# A minibinder interface on an Undibacterium histidine phosphatase family protein

Target sequence (possibly one domain of the protein): MLLHLIRHTRPLIAPGICYGQSDVAVTSSDCSSLAARLKPCWPAHIPVYSSPLQRCTRLADLLHPTPLIDPRIMELNFGHWEMQAWEQISRSEIDAWAADVVHYRPGQQENLVQMAGRVSAFLGDLHATAEPEAVIVCHAGVIKMIAAWENALGSVGIAQRAVQSKDEFSYGCCIDINIVM

Starting minibinder, 70 residues: PPTPEELREVERYSDLFREVADRFPPEVFQNPGLREEVLREMARILGKDRRLIDLLEDRWLREELARRFQ

A model of the two together, with the target as the first chain:
């Protein structure tokens, strides 16, 4: 199954703020420009899936009249860290995260194993639709999980592989990945 | 907390610190013993006092984690 993974456009928030699942906005002009560039590259009836967060749905609504909203492709839940500057989060919490990026729950909510689990469940359901390709409007963390995904690997293994990736995904990038179940 | 002058120095040397840090595996900075040795060497290479290196490393680590997971 061919997946067209899109990272949302630049959020309207100061640089250096942790936002995770906080519902930050984007500009309409950035979404319109990106949609105009991407839509001609796909079949007219391609299914579009989106994170429920507005920085994703604003673009998804321009790509398809009825995008399929799925909370399993939201960014990592950074809990109590959200809406704080990264530099204001305590160094001891940052060190705890850096020492165990796979299992530590930044902001006391979600770790990468849990995120890999919900993204894997989404991919399983997506594969069951038998669609040959789909567009997924989501977040950098979700793209990392999908890029690290393998059916036999399990959530811990996917999280471990995602942590070791040096891939960077700019705002508004489109990454094509062929998923084999 | 860092002074405005220290923040200016952090901005000035942040790209150079990142360039040198990228020569090491990320795991080095996650191991306290190896991190200490690398930071001591960076202070020597950059010709800067340890406090500035600590401020640079702190900003760098937060940015690396944020970039990779947000």
């Amino acid at each position: 199954m061919l997946l067209h993974l899109i990272r949302h456009t630049r959020p309207l928030i100061a640089p250096g703020i942790c936002y995770g699942q906080s519902d930050v906005a984007v500009t309409s002009s950035d979404c319109s420009s990106l949609a105009a560039r991407l839509k001609p590259c796909w079949p007219a009836h391609i299914p579009v899936y989106s994170s429920p967060l507005q920085r994703c749905t604003r673009l998804a609504d321009l790509l398809h009249p009825t995008p399929l909203i799925d909370p399993r492709i939201m960014e990592l839940n950074f809990g109590h860290w959200e809406m704080q500057a990264w530099e204001q989060i305590s160094r001891s919490e940052i060190d705890a995260w850096a020492a165990d990026v796979v299992h530590y729950r930044p902001g006391q909510q979600e770790n990468l194993v849990q995120m890999a689990g919900r993204v894997s469940a989404f991919l399983g359901d997506l594969h069951a639709t038998a669609e040959p390709e789909a567009v997924i409007v989501c977040h950098a963390g979700v793209i990392k999980m999908i890029a690290a995904w393998e059916n036999a690997l399990g959530s811990v293994g996917i999280a471990q592989r995602a942590v070791q990736s040096k891939d960077e995904f700019s705002y508004g990038c489109c990454i094509d990945i062929n998923i084999v179940m | 907390p860092p002074t405005p002058e220290e923040l200016r120095e952090v901005e000035r040397y942040s790209d150079l610190f990142r360039e040198v840090a990228d020569r090491f595996p990320p795991e080095v900075f996650q191991n306290p013993g190896l991190r200490e040795e690398v930071l001591r060497e960076m202070a020597r290479i950059l010709g800067k006092d340890r406090r500035l290196i600590d401020l640079l490393e702190d900003r760098w680590l937060r940015e690396e984690l944020a970039r990779r997971f947000q």

The site on the target combined a hydrophobic surface (W86, I94, W97, A98, V101, L112, V163) with charged residues such as R91, D95 and E168. The starting binder engaged it mainly through helix 3 and the terminal Q70, with R35 contributing from helix 2. All structures and binding outcomes were computed, and none was measured. Each step was compared with the working design, the best obtained up to that point.

## The end of helix 3 and the C terminus

Modeling suggested that, upon L65→Y and R68→F, the binder retained about the same affinity. L65 had rested on target W97 and A98, whereas Y65 contacted W86, I94 and W97 and hydrogen-bonded to the A98 backbone. F68 exchanged a hydrogen bond to the target V163 backbone for packing against G141, K144, A162 and V163. The broader aromatic contacts brought no net benefit, and neither mutation was kept.

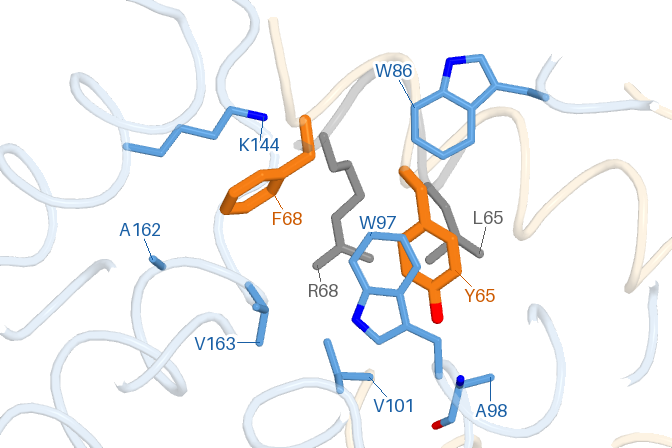
L65→Y and R68→F near target W86, W97 and V163, with old side chains gray, new ones orange and target residues blue. Here and below, any dashes link polar atoms that lie close in one sampled model; the text follows the consensus of the predictions, so the two can differ.

Q70→R was examined next, and it enhanced predicted binding. Q70 had lain against target C18, Y19 and W86, with hydrogen bonds to R7 and the backbone of I17, Y19 and G20. R70 instead formed a backbone-to-backbone hydrogen bond with target F169. Because that bond needs no particular side chain, the gain may have reflected the relocated terminus more than the charge. This variant became the working design.

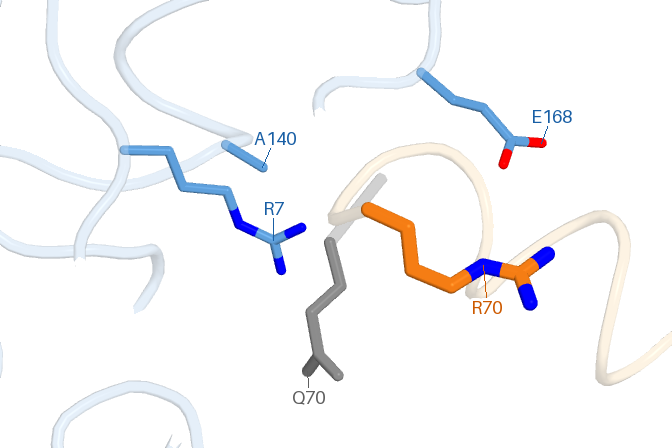
Q70→R near target R7, A140 and E168, with the old binder laid onto the new pose.

For R59→Y and R68→L, the computed consequence was better binding. Position 59 had no steady target contact in either form. R68 had touched target V101, while L68 settled against V163, and binder R67 regained a salt bridge to target E168. Leucine against valine is a plausible source of the gain, although the mutations were not separated. Both were carried forward.

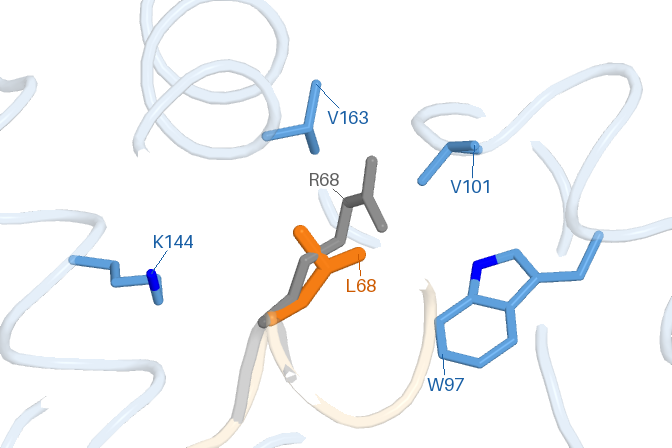
R68→L among target W97, V101, K144 and V163.

Upon the reversion R70→Q, the binder was predicted to lose affinity. The terminus left target F169 and returned to R7, I17, C18, Y19 and W86, while binder F69 lost contact with target L76. This placement thus appeared less favorable despite its hydrogen bonds, and R70 was retained.

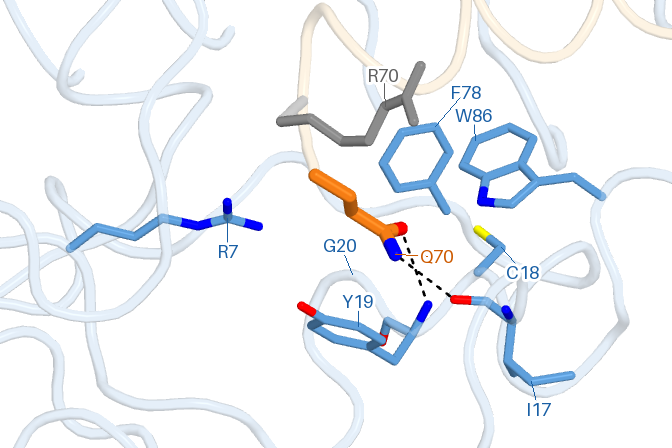
R70→Q beside target R7, I17, C18, Y19 and W86.

## Outlying positions and the helix 3 face

The next step examined E19→R, which left predicted binding essentially unaffected. This binder position in helix 1 made no steady target contact with either charge, which probably explained the indifference. The mutation was not kept.

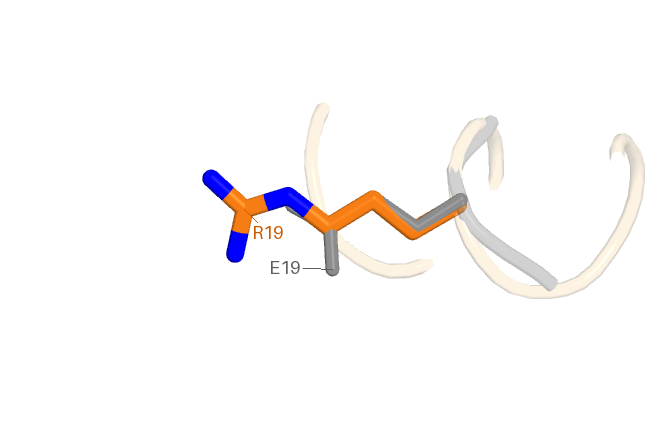
E19→R, with no target residue close enough to be drawn.

With E57→F and F69→Y, modeled binding worsened. F57 replaced a salt bridge to target R91 with packing alone. Y69 stayed among target L76, F78, W97 and L112 but lost the contacts of F69 with E75 and G141. Either change could have been responsible, and both were discarded.

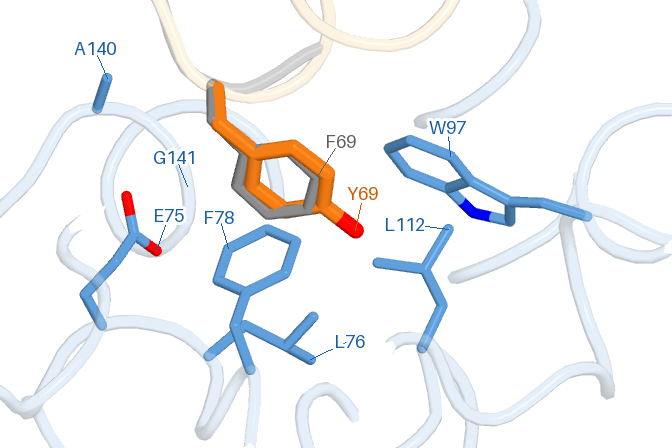
F69→Y among target E75, L76, F78, W97, L112 and G141.

Modeling suggested that, upon L39→I, Y59→R, A66→I and R70→Q, the binder gained affinity. Positions 39 and 59 had no steady target contact before or after. I66, like A66, lay against target W86, but offered the indole ring a larger hydrophobic surface. Unlike in the earlier reversion, Q70 kept the backbone bond to target F169, so arginine was not required for it. Binder F29 also reached target V101, and binder R35 recovered its salt bridge to target D95. No single mutation could be credited, and all four entered the working design.

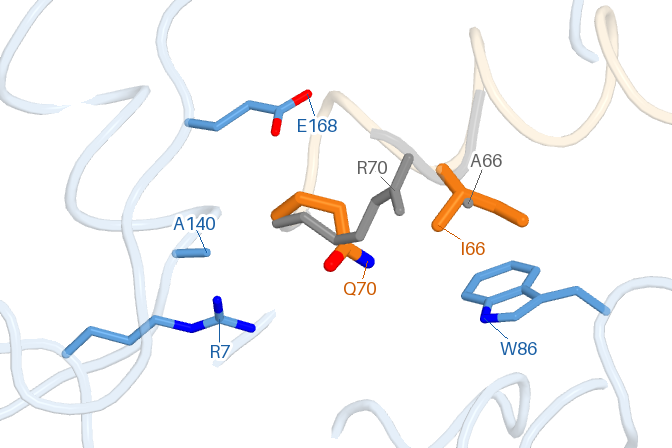
R70→Q and A66→I near target R7, W86, A140 and E168.

## Helix 3 against target W86 and W97

L65→I was then examined, and it greatly diminished predicted binding. The side chain shifted from target W97 and A98 to W81, W86 and W97, and binder R35 lost its salt bridge to target D95. Since the two residues are isomers, shape was the likely cause: isoleucine branches nearer the backbone and packs differently from a helix. L65 was retained.

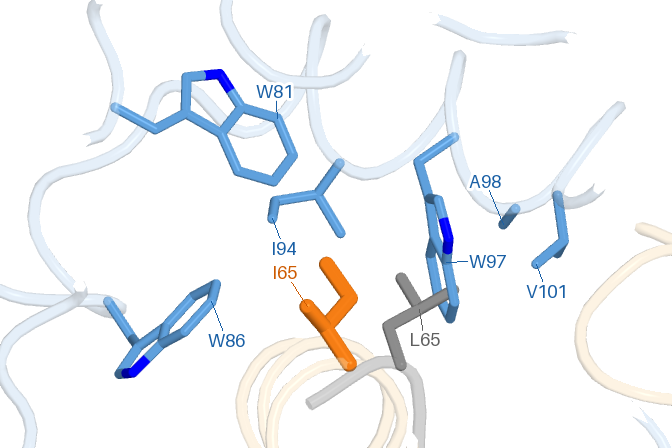
L65→I near target W81, W86, W97 and A98.

The computed consequence of D58→E, L61→K, R62→K and L65→M was much weaker binding. E58 preserved the salt bridge to target R91. K61 still touched target I94 and paired with D95, but brought a positive charge close to R91. K62 hydrogen-bonded to the target backbone at E87 and I89 instead of W86 and I89. M65 left target A98 and spread toward F78, W81 and W86, while binder F69 lost target W97. The added contacts evidently did not offset these disturbances, and the set was rejected.

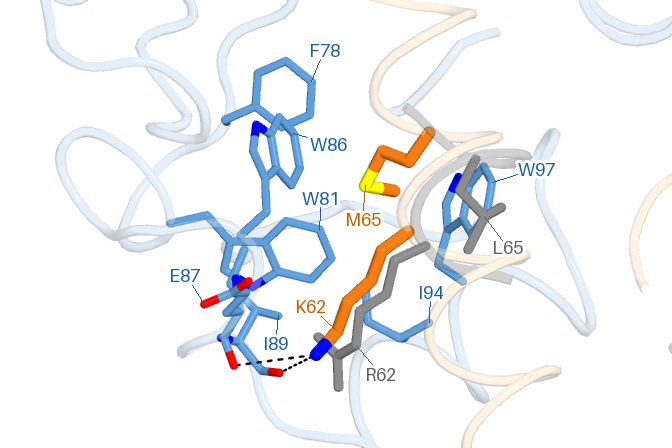
R62→K and L65→M near target F78, W81, W86, E87, I89 and W97.

Upon E27→M, R62→K, L65→F and R67→W, the binder lost much of its modeled affinity. Position 27 remained without steady contact, and K62 kept the hydrogen bonds of R62 but no longer leaned on target E87. F65 traded target A98 for W86, and W67 stayed on target E168 but lost a backbone hydrogen bond to K144. Binder F69 again lost target W97, possibly through crowding from position 65, and the terminal bond to target F169 disappeared. None of the mutations was kept.

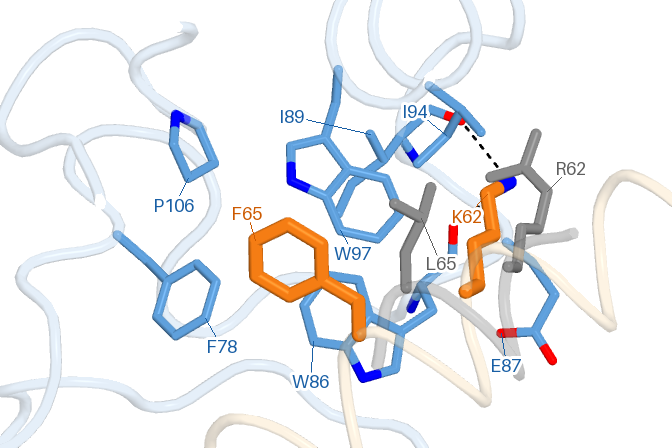
R62→K and L65→F near target W86, E87, I89, I94 and W97.

F69→Y was examined alone, and predicted binding was diminished. The ring remained among target L76, F78, W97 and L112 but again lost G141. This largely nonpolar pocket probably accommodated the added hydroxyl poorly, as burying a polar group is costly without a good partner. F69 was retained.

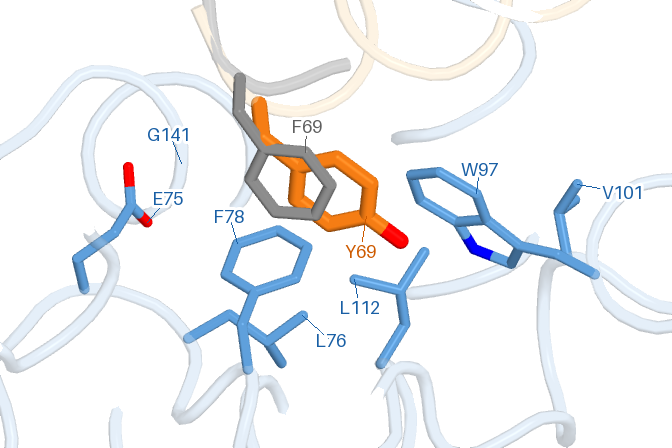
F69→Y among target L76, F78, W97, L112 and G141.

## The polar flanks and neighboring hydrophobic contacts

For E27→Y, E57→Q, F69→M and Q70→I, the prediction was far worse binding. The step removed both the charge of E57, which had paired with target R91, and the aromatic ring of F69. The variant could not be placed reliably on the target, so no new contacts could explain the loss. It was discarded.

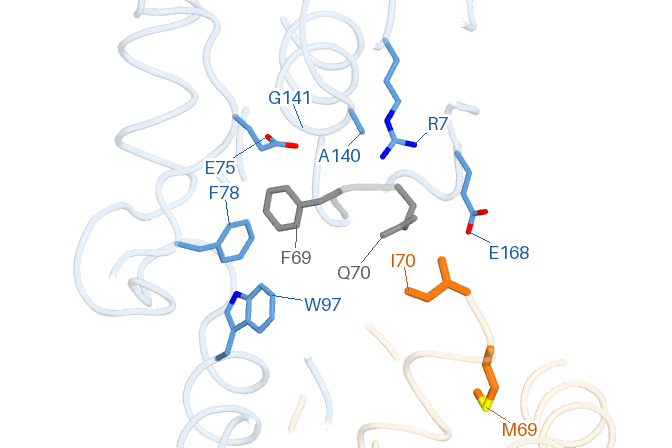
F69→M and Q70→I near target R7, F78, W97 and G141, with the variant laid onto the earlier design's pose.

Modeling suggested a large loss of affinity upon F29→H, R35→H, R67→N and Q70→A. Neither histidine held a steady contact, whereas F29 had touched target V101 and R35 had paired with target D95. N67 kept the backbone bond to target K144 but no longer lay against E168. A70 preserved the bond to target F169, which was therefore insufficient by itself. The working design was unchanged.

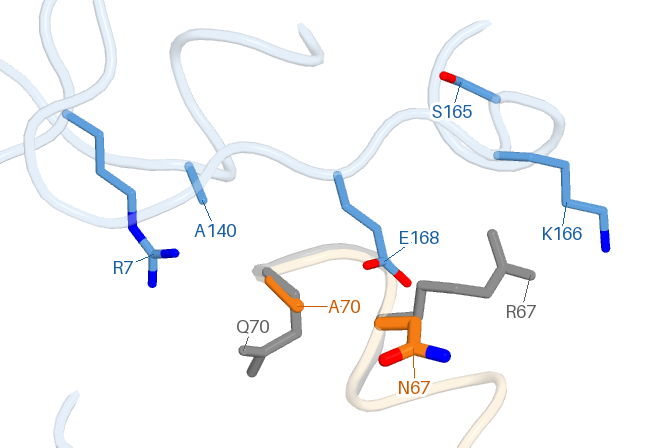
Q70→A and R67→N near target R7, K166 and E168.

Q30→D, E57→F, L68→R and Q70→R were examined together and sharply diminished predicted binding. D30 left target V101 and only grazed A98 and A99, and F57 made marginal contact with target R91 in place of a salt bridge. R68 remained on target V163. R70 now lacked the bond to target F169 and sat near R7, where repulsion may have added to the loss. The set was rejected.

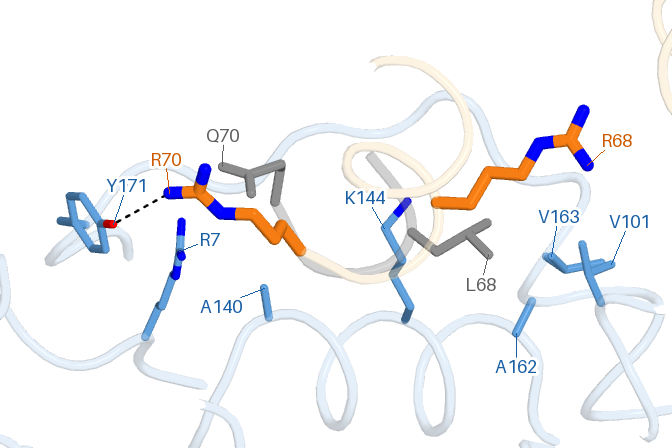
L68→R and Q70→R near target R7, K144 and V163.

With L61→Q and R62→T, computed binding worsened greatly. Q61 lost the hydrophobic contact with target I94. T62 still touched I94 but, presumably being too short, no longer hydrogen-bonded to the target backbone at W86 and I89. The binder shifted on the target, and neither mutation was kept.

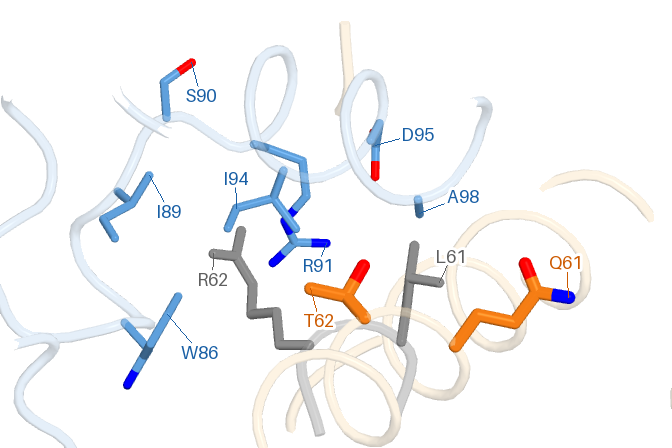
R62→T and L61→Q near target W86, I89, R91 and I94.

## The interface as a whole

The best design differed from the start by L39→I, A66→I and R68→L. It was predicted to bind far better, with a confidently modeled interface.

Final sequence: PPTPEELREVERYSDLFREVADRFPPEVFQNPGLREEVIREMARILGKDRRLIDLLEDRWLREELIRLFQ

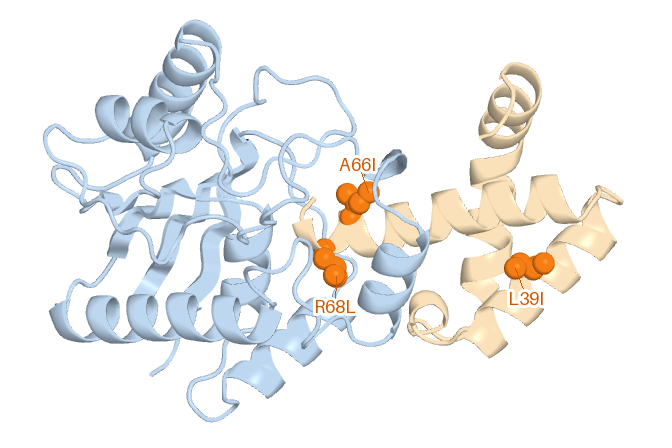
The final complex, with the target pale blue, the binder pale orange and side chains that differ from the start as orange spheres.

The predictions favored a closely fitted hydrophobic face on helix 3: L61 on target I94, L65 on W97 and A98, I66 on W86, L68 on V163, and F69 in the pocket of L76, F78, W97, L112 and G141. Single mutations supported leucine over isoleucine at position 65 and phenylalanine over tyrosine at 69, while the other preferences on this face rested on combined steps.

Around it, the favored binder placed acidic E57 and D58 beside target R91, R35 beside D95, the long donor R62 at the W86 and I89 backbone, and R67 against E168. Its F29 and Q30 covered target V101, and its terminal backbone bonded to target F169, a placement that seemed to matter more than the side chain at 70. The predictions argued against β-branching at 65, a hydroxyl at 69, and combinations that shortened R62 or removed the flanking salt bridges.